# Fitting an antibody Fv to the Enterocin A immunity protein

An antibody binding the bacterial Enterocin A immunity protein must cover a largely helical surface where hydrophobic side chains lie among polar and charged ones. The problem is to bury the former without depriving the latter of water or hydrogen-bond partners. All structures and binding changes described here are computed, and none is measured in the laboratory.

Target sequence: MKWFAGGSERSVKALELIQNLQNSIEGKSEQKEISQLFQRYQSELESNASSVPFILSRMNVELFEVLTKHKINLSSEQLELLKELQKLSQIRYGY

Starting Fv: VH: EVKLVESGGDLVKPGGSLKLSCAASGFAFSEYYMSWVRQTPDKRLEWVATIGEDGRYTYYPDSVKGRFTISRDNAKNTLYLQMSSLKSEDTAMYYCARFVYDGDAEKNYWGQGTTVTVSS VL: DIELTQSPSSLTVTAGEKVTMSCKSSQSDDEIMKIFNNLTWYQQKPGQPPKLLIYWTDNRASGVPDRFTGSGSGRDFTLTISSVQAEDLAVYYCQNNVQMLLTFGAGTKLELK

Structure prediction before any mutation:
């Protein structure tokens, strides 16, 4: 079981992972949809609009749909970032 | 101990309406998204609805979208399913469920179910 | 959009035998699905709600005997019972779970001779 000392630490890590993913997804027609998705969820994370695990779970659903709909090819580094985001969404307490 | 207790199942005519309730206890209800899943007479399981922690975000499959509304009252630790325009294919046992995968399998719980029958 | 096909629809075996059942996903075999898909197995005994058995393809839920093993890759997943016991009489369902979106297979019914 993983603990974070507070919601801000998990939010900071999530924002870092999202920014790295956003930077790595460039020059594609589908980039606009992905960028808008990340901007919405970055705003929620920054405002503490709801719990971090719930915000990330909603983001993961939309991201999965966009990535599979457009059959986007991701690098091994991008896949690792997605794995880390998925793990963060599963932590329910310590926040 | 986590408990989920469904109620409100009944016999209704096609086109009718029914509201199901699920009383939750033994956990911090407001910290979890909750779902309804139904089991039809042929034993198939079908996801029906999911609602986020604060009730603002809801998700439905196409089969019930527009006819069913999931809601929650976190002050009462209660989950609801408002069903309208009921059809015979909505006949099922309706389960209230909590699906959380945090490396701890004990966090996935189902109620005992409440039966809805839609027939003339 | 994702369908799960379970096979066989039923199995009749003798206690102590090894049993394998299959769950096949309709989605394409790609790395994105491997990251997001929490492929889950449930056991449902007569007159009871489903009970979590396996999550994330191969992780046993707390209290599940080690005779139950999940495995799989890509679109093809299996549940294996190494030595069937009388209490294992049930219907077994696979479930695709992308966080809040759920799809269930039709189930495999396990019966004992």
């Amino acid at each position: 079981m993983k603990w974070f000392a507070g919601g801000s630490e998990r939010s900071v890590k999530a924002l870092e992972l999202i920014q790295n993913l956003q930077n790595s997804i460039e020059g594609k027609s589908e980039q606009k949809e992905i960028s808008q998705l990340f901007q919405r969820y970055q705003s929620e994370l920054e405002s503490n609009a709801s719990s971090v695990p719930f915000i990330l779970s909603r983001m993961n659903v939309e991201l999965f749909e966009v990535l599979t709909k457009h059959k986007i090819n991701l690098s091994s580094e991008q896949l690792e970032l997605l794995k880390e985001l998925q793990k963060l969404s599963q932590i329910r307490y310590g926040y | 101990e986590v408990k989920l207790v469904e109620s409100g199942g009944d016999l209704v005519k096609p086109g009718g309406s029914l509201k199901l309730s699920c009383a939750a206890s033994g956990f911090a209800f407001s910290e979890y998204y909750m779902s309804w899943v139904r089991q039809t007479p042929d034993k198939r399981l079908e996801w029906v609805a999911t609602i986020g922690e604060d009730g603002r975000y809801t998700y439905y499959p196409d089969s019930v979208k527009g006819r069913f509304t999931i809601s929650r009252d976190n002050a009462k630790n209660t989950l609801y399913l408002q069903m309208s325009s009921l059809k015979s294919e909505d006949t099922a046992m309706y389960y209230c469920a909590r699906f959380v995968y945090d490396g701890d399998a004990e966090k996935n719980y189902w109620g005992q179910g409440t039966t809805v029958t839609v027939s003339s | 959009d994702i369908e799960l096909t379970q096979s066989p629809s039923s199995l009749t075996v003798t206690a102590g035998e090894k049993v394998t059942m299959s769950c096949k996903s309709s989605q394409s075999d790609d790395e994105i699905m491997k990251i997001f898909n929490n492929l889950t197995w449930y056991q449902q005994k007569p007159g009871q709600p489903p009970k979590l058995l396996i999550y994330w393809t191969d992780n046993r839920a707390s209290g599940v005997p080690d005779r139950f093993t999940g495995s799989g890759s890509g679109r093809d997943f299996t549940l294996t019972i190494s030595s069937v016991q009388a209490e294992d009489l049930a219907v077994y369902y696979c479930q695709n779970n992308v966080q809040m979106l759920l799809t269930f297979g039709a189930g495999t019914k396990l019966e004992l001779k």

HC and LC denote the antibody's heavy and light chains, and numbering is sequential along each chain. Each round modifies the current lead, initially the starting Fv, and is compared with it.

## Round 1: HC G52N

Following HC G52N, predicted binding is reduced. HC Gly52, in CDR-H2, only grazes target Phe54, and with asparagine there the model cannot place the antibody confidently. There may be little room for a side chain at this position. The substitution is dropped.

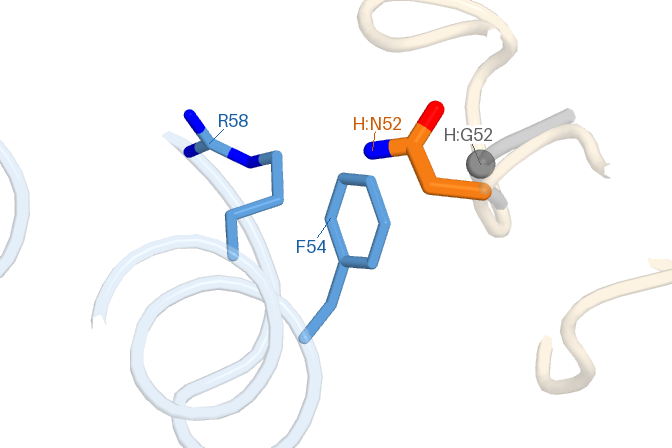
HC G52N laid onto the earlier pose near target Phe54 and Arg58, with the old side chain gray, the new one orange and target residues blue. Dashes in these pictures mark polar contacts in a single prediction; the discussion ignores those that don't recur across predictions.

## Round 2: HC D104P and LC M100A

The HC D104P, LC M100A variant is expected to lose affinity. HC Asp104, in CDR-H3, has no steady target contact, whereas LC Met100, in CDR-L3, lies against target Phe54, Ser57 and Arg58. The variant yields no reliable pose. Proline could distort its loop and alanine removes packing surface, but their effects cannot be separated. Neither is kept.

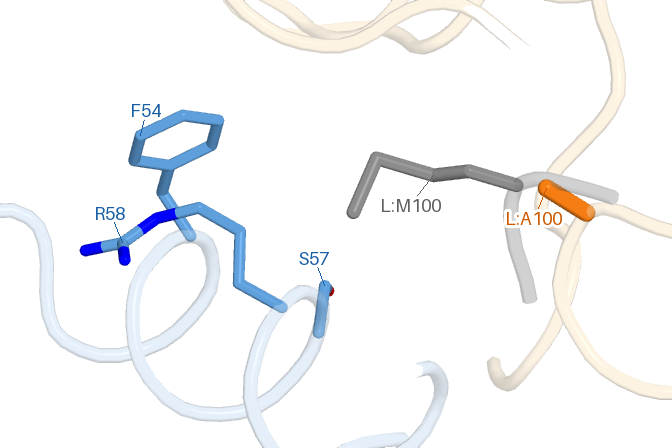
LC M100A with target Phe54, Ser57 and Arg58.

## Round 3: LC V98Y

LC V98Y appears detrimental to predicted binding. LC Val98, in CDR-L3, rests on target Phe64, while the tyrosine variant has no dependable binding geometry. A large phenolic ring may crowd a space that suits compact valine, which stays.

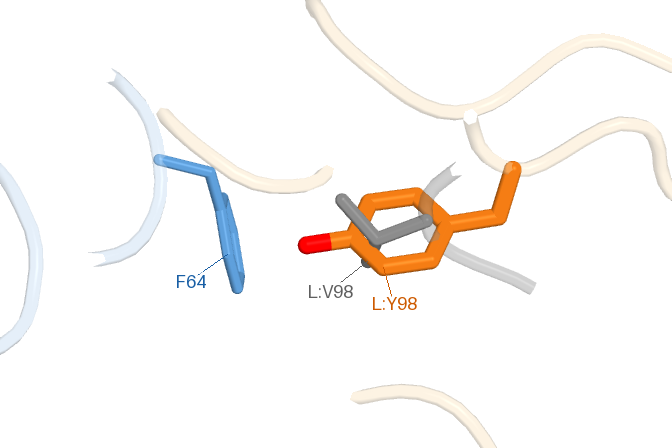
LC V98Y with target Phe64.

## Round 4: HC Y33W and G55D

Following HC Y33W and G55D, predicted binding is greatly enhanced. HC Tyr33, in CDR-H1, packs against target Phe54 and Ser57 and hydrogen-bonds to the serine. Tryptophan gives up that bond but extends the packing to target Arg58 and Val61. HC position 55, in CDR-H2, makes no steady contact as either glycine or aspartate.

The surroundings also change. HC Glu53 gains a hydrogen bond to target Ser50 and a salt bridge to Arg58, and HC Tyr59 meets target Val61. HC Tyr57 leaves target Phe54, and LC Met100 leaves target Ser57. The improvement may reflect this broader rearrangement and cannot be assigned to either substitution alone. The pair becomes the current lead.

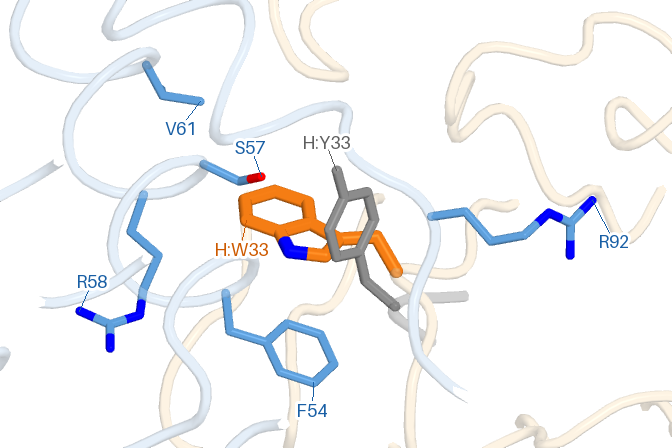
HC Y33W with target Phe54, Ser57, Arg58, Val61 and Arg92.

## Round 5: LC M33Y and N59T

The LC M33Y, N59T variant is expected to keep roughly the affinity of the current lead. Methionine and tyrosine at LC position 33, in CDR-L1, both pack on target Phe64, suggesting that either supplies adequate nonpolar surface. LC position 59, in CDR-L2, stays out of steady contact. LC Ile32 picks up target Leu74 without evident benefit, and the pair is set aside.

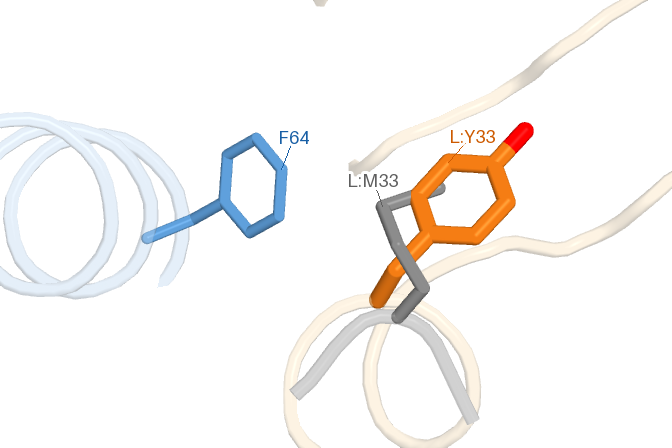
LC M33Y with target Phe64.

## Round 6: LC F36D

In the model, LC F36D appears highly detrimental to binding. LC Phe36, in CDR-L1, sits among target Asn60, Leu63, Phe64, Leu67 and Leu82. With aspartate, no convincing pose emerges. The likely cost is twofold: the ring's packing disappears, and a carboxylate must shed water to enter a mostly hydrocarbon pocket. Phenylalanine stays.

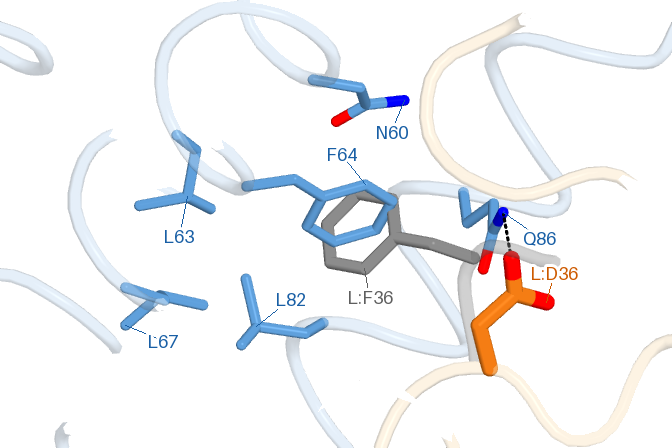
LC F36D with target Asn60, Leu63, Phe64, Leu67, Leu82 and Gln86.

## Round 7: HC G52L and D102W

Following HC G52L and D102W, computed binding is sharply reduced. HC Leu52 reaches target Arg58, where glycine has no steady contact. In CDR-H3, HC Asp102 only brushes target Gln90, Ile91 and Arg92, whereas tryptophan packs on Ser57, Asn60 and Gln86.

LC Ile32 and Met100 also gain contacts, but HC Glu53 loses its hydrogen bond to target Ser50, and HC Tyr59 and LC Leu101 both leave target Val61. The added bulk plausibly displaces useful interactions, though either substitution could be responsible. Both are dropped.

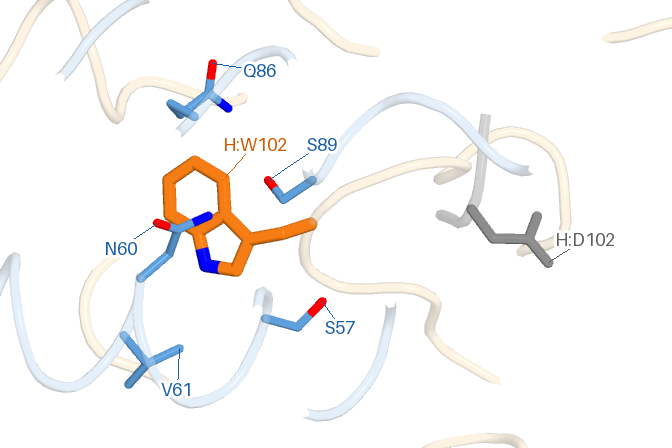
HC D102W, with the old binder laid onto the new pose, beside target Ser57, Asn60, Val61, Gln86 and Ser89.

## Round 8: HC E31T and LC Q99R

The HC E31T, LC Q99R variant is predicted to lose affinity. HC position 31, in CDR-H1, skims target Phe54 with either side chain. LC Gln99, in CDR-L3, packs on target Asn60 and Val61, but arginine merely brushes Ser89. Target Val61 gains LC Met100 while losing HC Trp33 and Tyr59. Long, charged arginine may fit less well than a neutral amide, although it is not tested alone. The current lead stands.

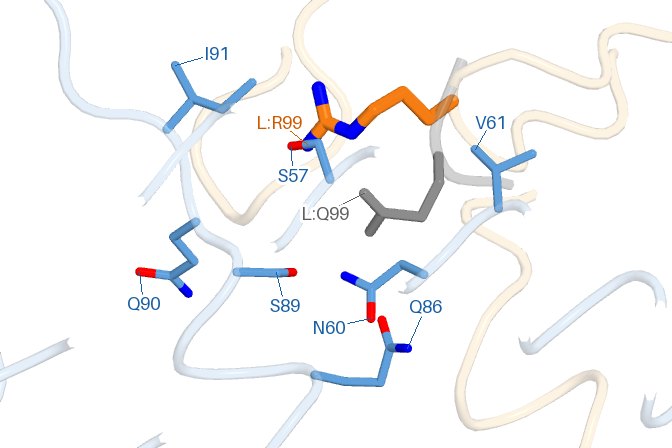
LC Q99R with target Ser57, Asn60, Val61, Gln86, Ser89, Gln90 and Ile91.

## Round 9: LC F36I

LC F36I appears unfavorable for modelled binding. Of the pocket residues that phenylalanine contacts, isoleucine keeps only target Phe64. LC Ile32 trades target Phe64 for Leu74, and LC Ile35 loses target Gln86. Hydrophobicity alone seems insufficient, since the shorter, branched side chain lacks the ring's reach. The substitution is discarded.

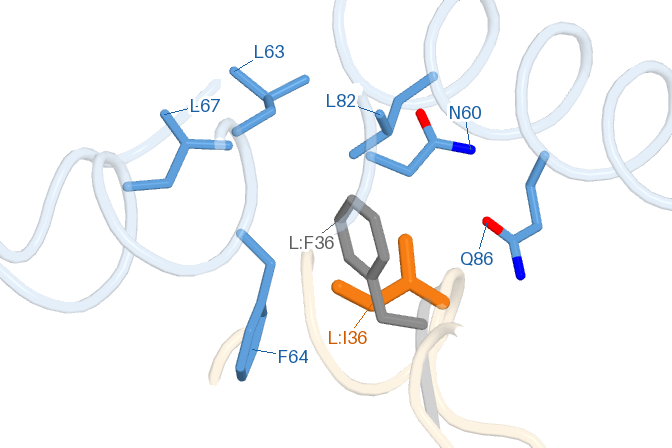
LC F36I with target Asn60, Leu63, Phe64, Leu67, Leu82 and Gln86.

## Round 10: LC F36L

Following LC F36L, predicted binding is weakened. Leucine likewise retains only target Phe64, and the pose shifts, bringing HC Val100 against target Arg92. Moving the branch point does not recover phenylalanine's contacts, which suggests that the pocket needs a broad, flat group. The current lead is unchanged.

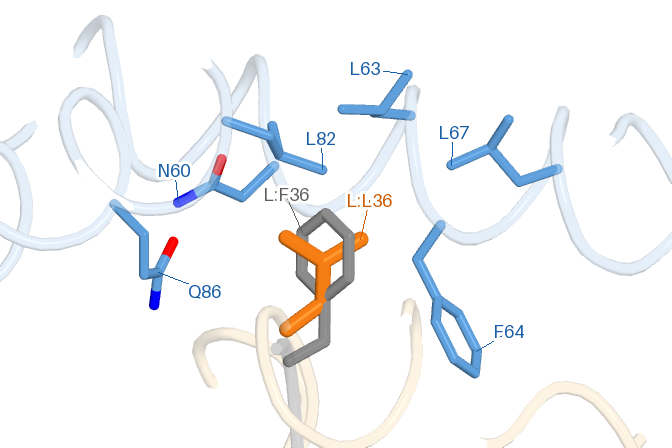
LC F36L with target Asn60, Leu63, Phe64, Leu67, Leu82 and Gln86.

## Round 11: HC Y59T and LC F36L

The HC Y59T, LC F36L variant is expected to lose much of its affinity. It removes both the CDR-H2 ring on target Val61 and the CDR-L1 ring beside target Phe64, and the model settles on no trustworthy pose. Because LC F36L alone costs less, shortening HC Tyr59 probably adds to the damage. Neither substitution advances.

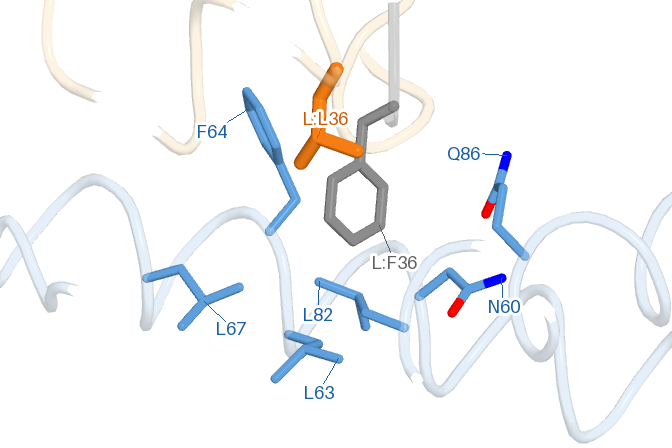
LC F36L laid onto the earlier pose beside target Asn60, Leu63, Phe64, Leu67, Leu82 and Gln86.

## Round 12: LC N97R and M100A

Together, LC N97R and M100A appear beneficial to predicted binding. Both lie in CDR-L3, where LC position 97 has no steady contact before or after. LC Met100 has none in the current lead either, so unlike in round 2, alanine removes no direct packing. It lightly touches target Val61, which HC Trp33 now leaves. These contacts do not explain the gain, and neither substitution can take sole credit. The pair is carried forward.

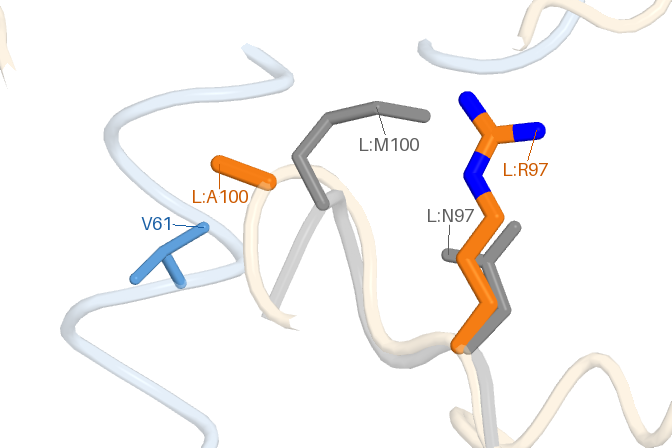
LC M100A and N97R with target Val61.

## Round 13: HC Y59F and Y101V

Following HC Y59F and Y101V, computed binding is reduced. HC Phe59 still packs on target Val61, and HC Val101, in CDR-H3, still meets target Gln90, as the respective tyrosines do. HC Glu53 loses its packing on target Ser50. Both substitutions remove a hydroxyl, but the contacts offer no clear cause for the decline. Both tyrosines stay.

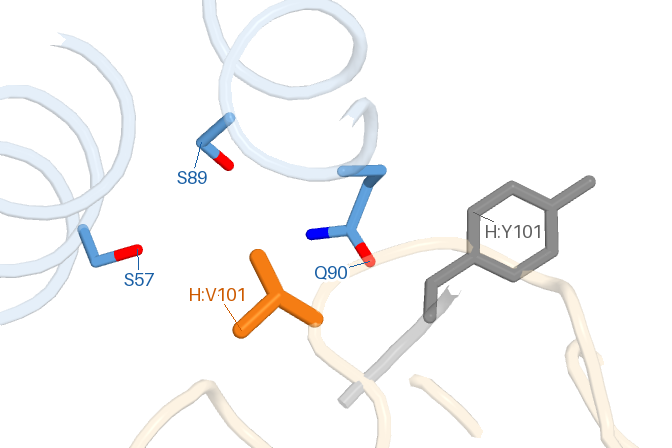
HC Y101V, with the old binder laid onto the new pose, beside target Ser57, Ser89 and Gln90.

## Round 14: HC W33M

The HC W33M variant is predicted to gain affinity. Tryptophan packs on target Phe54, Ser57 and Arg58, whereas methionine keeps only Phe54. Across the interface, LC Phe36 regains contact with target Leu67. A flexible, nonpolar side chain may let the whole Fv seat more comfortably, so the indole's bulk is apparently unnecessary in this setting. The variant becomes the current lead.

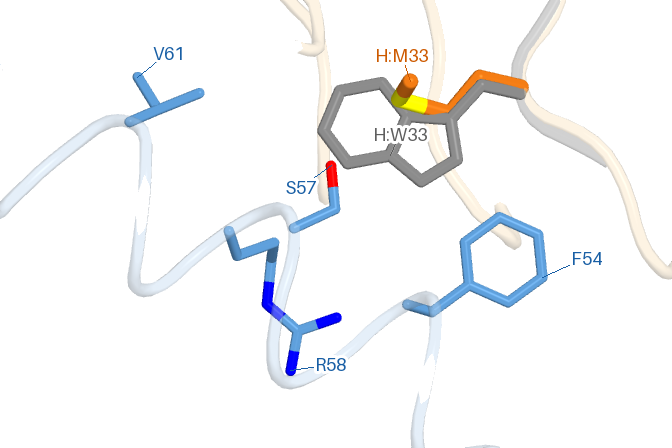
HC W33M with target Phe54, Ser57, Arg58 and Val61.

## Round 15: HC Y101D and D104L

HC Y101D with D104L appears inconsequential for predicted binding. Tyrosine's packing on target Gln90 gives way to glancing aspartate contacts with Gln86, Gln90 and Ile91. HC position 104 remains without a steady partner. This edge of the site may tolerate a small polar residue, though the two substitutions could offset each other. Neither is adopted.

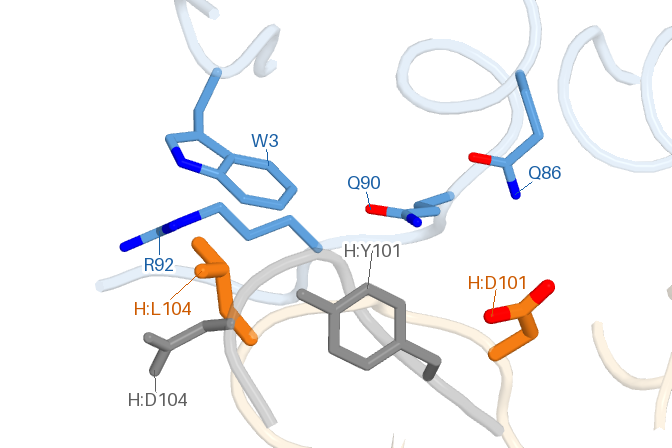
HC Y101D and D104L with target Trp3, Gln86, Gln90 and Arg92.

## The resulting design

The best design is the round 14 variant, which differs from the start by HC Y33M and G55D and LC N97R and M100A. Its interface is modelled with confidence, and its predicted binding is far better than that of the starting Fv.

Final Fv: VH: EVKLVESGGDLVKPGGSLKLSCAASGFAFSEYMMSWVRQTPDKRLEWVATIGEDDRYTYYPDSVKGRFTISRDNAKNTLYLQMSSLKSEDTAMYYCARFVYDGDAEKNYWGQGTTVTVSS VL: DIELTQSPSSLTVTAGEKVTMSCKSSQSDDEIMKIFNNLTWYQQKPGQPPKLLIYWTDNRASGVPDRFTGSGSGRDFTLTISSVQAEDLAVYYCQNRVQALLTFGAGTKLELK

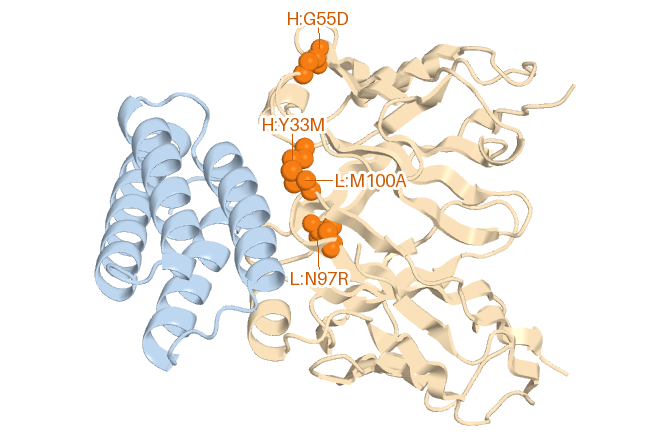
The final complex, with the target pale blue, the binder pale orange and side chains that differ from the start as orange spheres.

## What the target asks of a binder

The predictions favor close nonpolar packing around target Phe64. LC position 36 prefers phenylalanine, which also reaches target Asn60, Leu63 and Leu67. LC Ile32, Met33 and compact Val98 surround the same patch, while LC Ile35 covers target Leu79 and Leu82. At target Phe54, flexible methionine is favored over tryptophan at HC position 33.

Polar partners complete the modelled interface. Acidic HC Glu53 pairs with target Arg58 and hydrogen-bonds to Ser50. The neutral amide of LC Gln99 bonds to target Ser57, Gln86 and Ser89, and HC Gly103 makes a backbone hydrogen bond with target Gln90. HC Asp55 and LC Arg97 and Ala100 are supported only as members of pairs.

The predictions argue against aspartate or branched aliphatic side chains at LC position 36, tyrosine at LC position 98, and replacing HC Gly52 with a larger residue. Evidence from paired substitutions also cautions against arginine at LC position 99, threonine at HC position 59 and tryptophan at HC position 102. Added bulk is favored only where it leaves the neighboring residues well seated.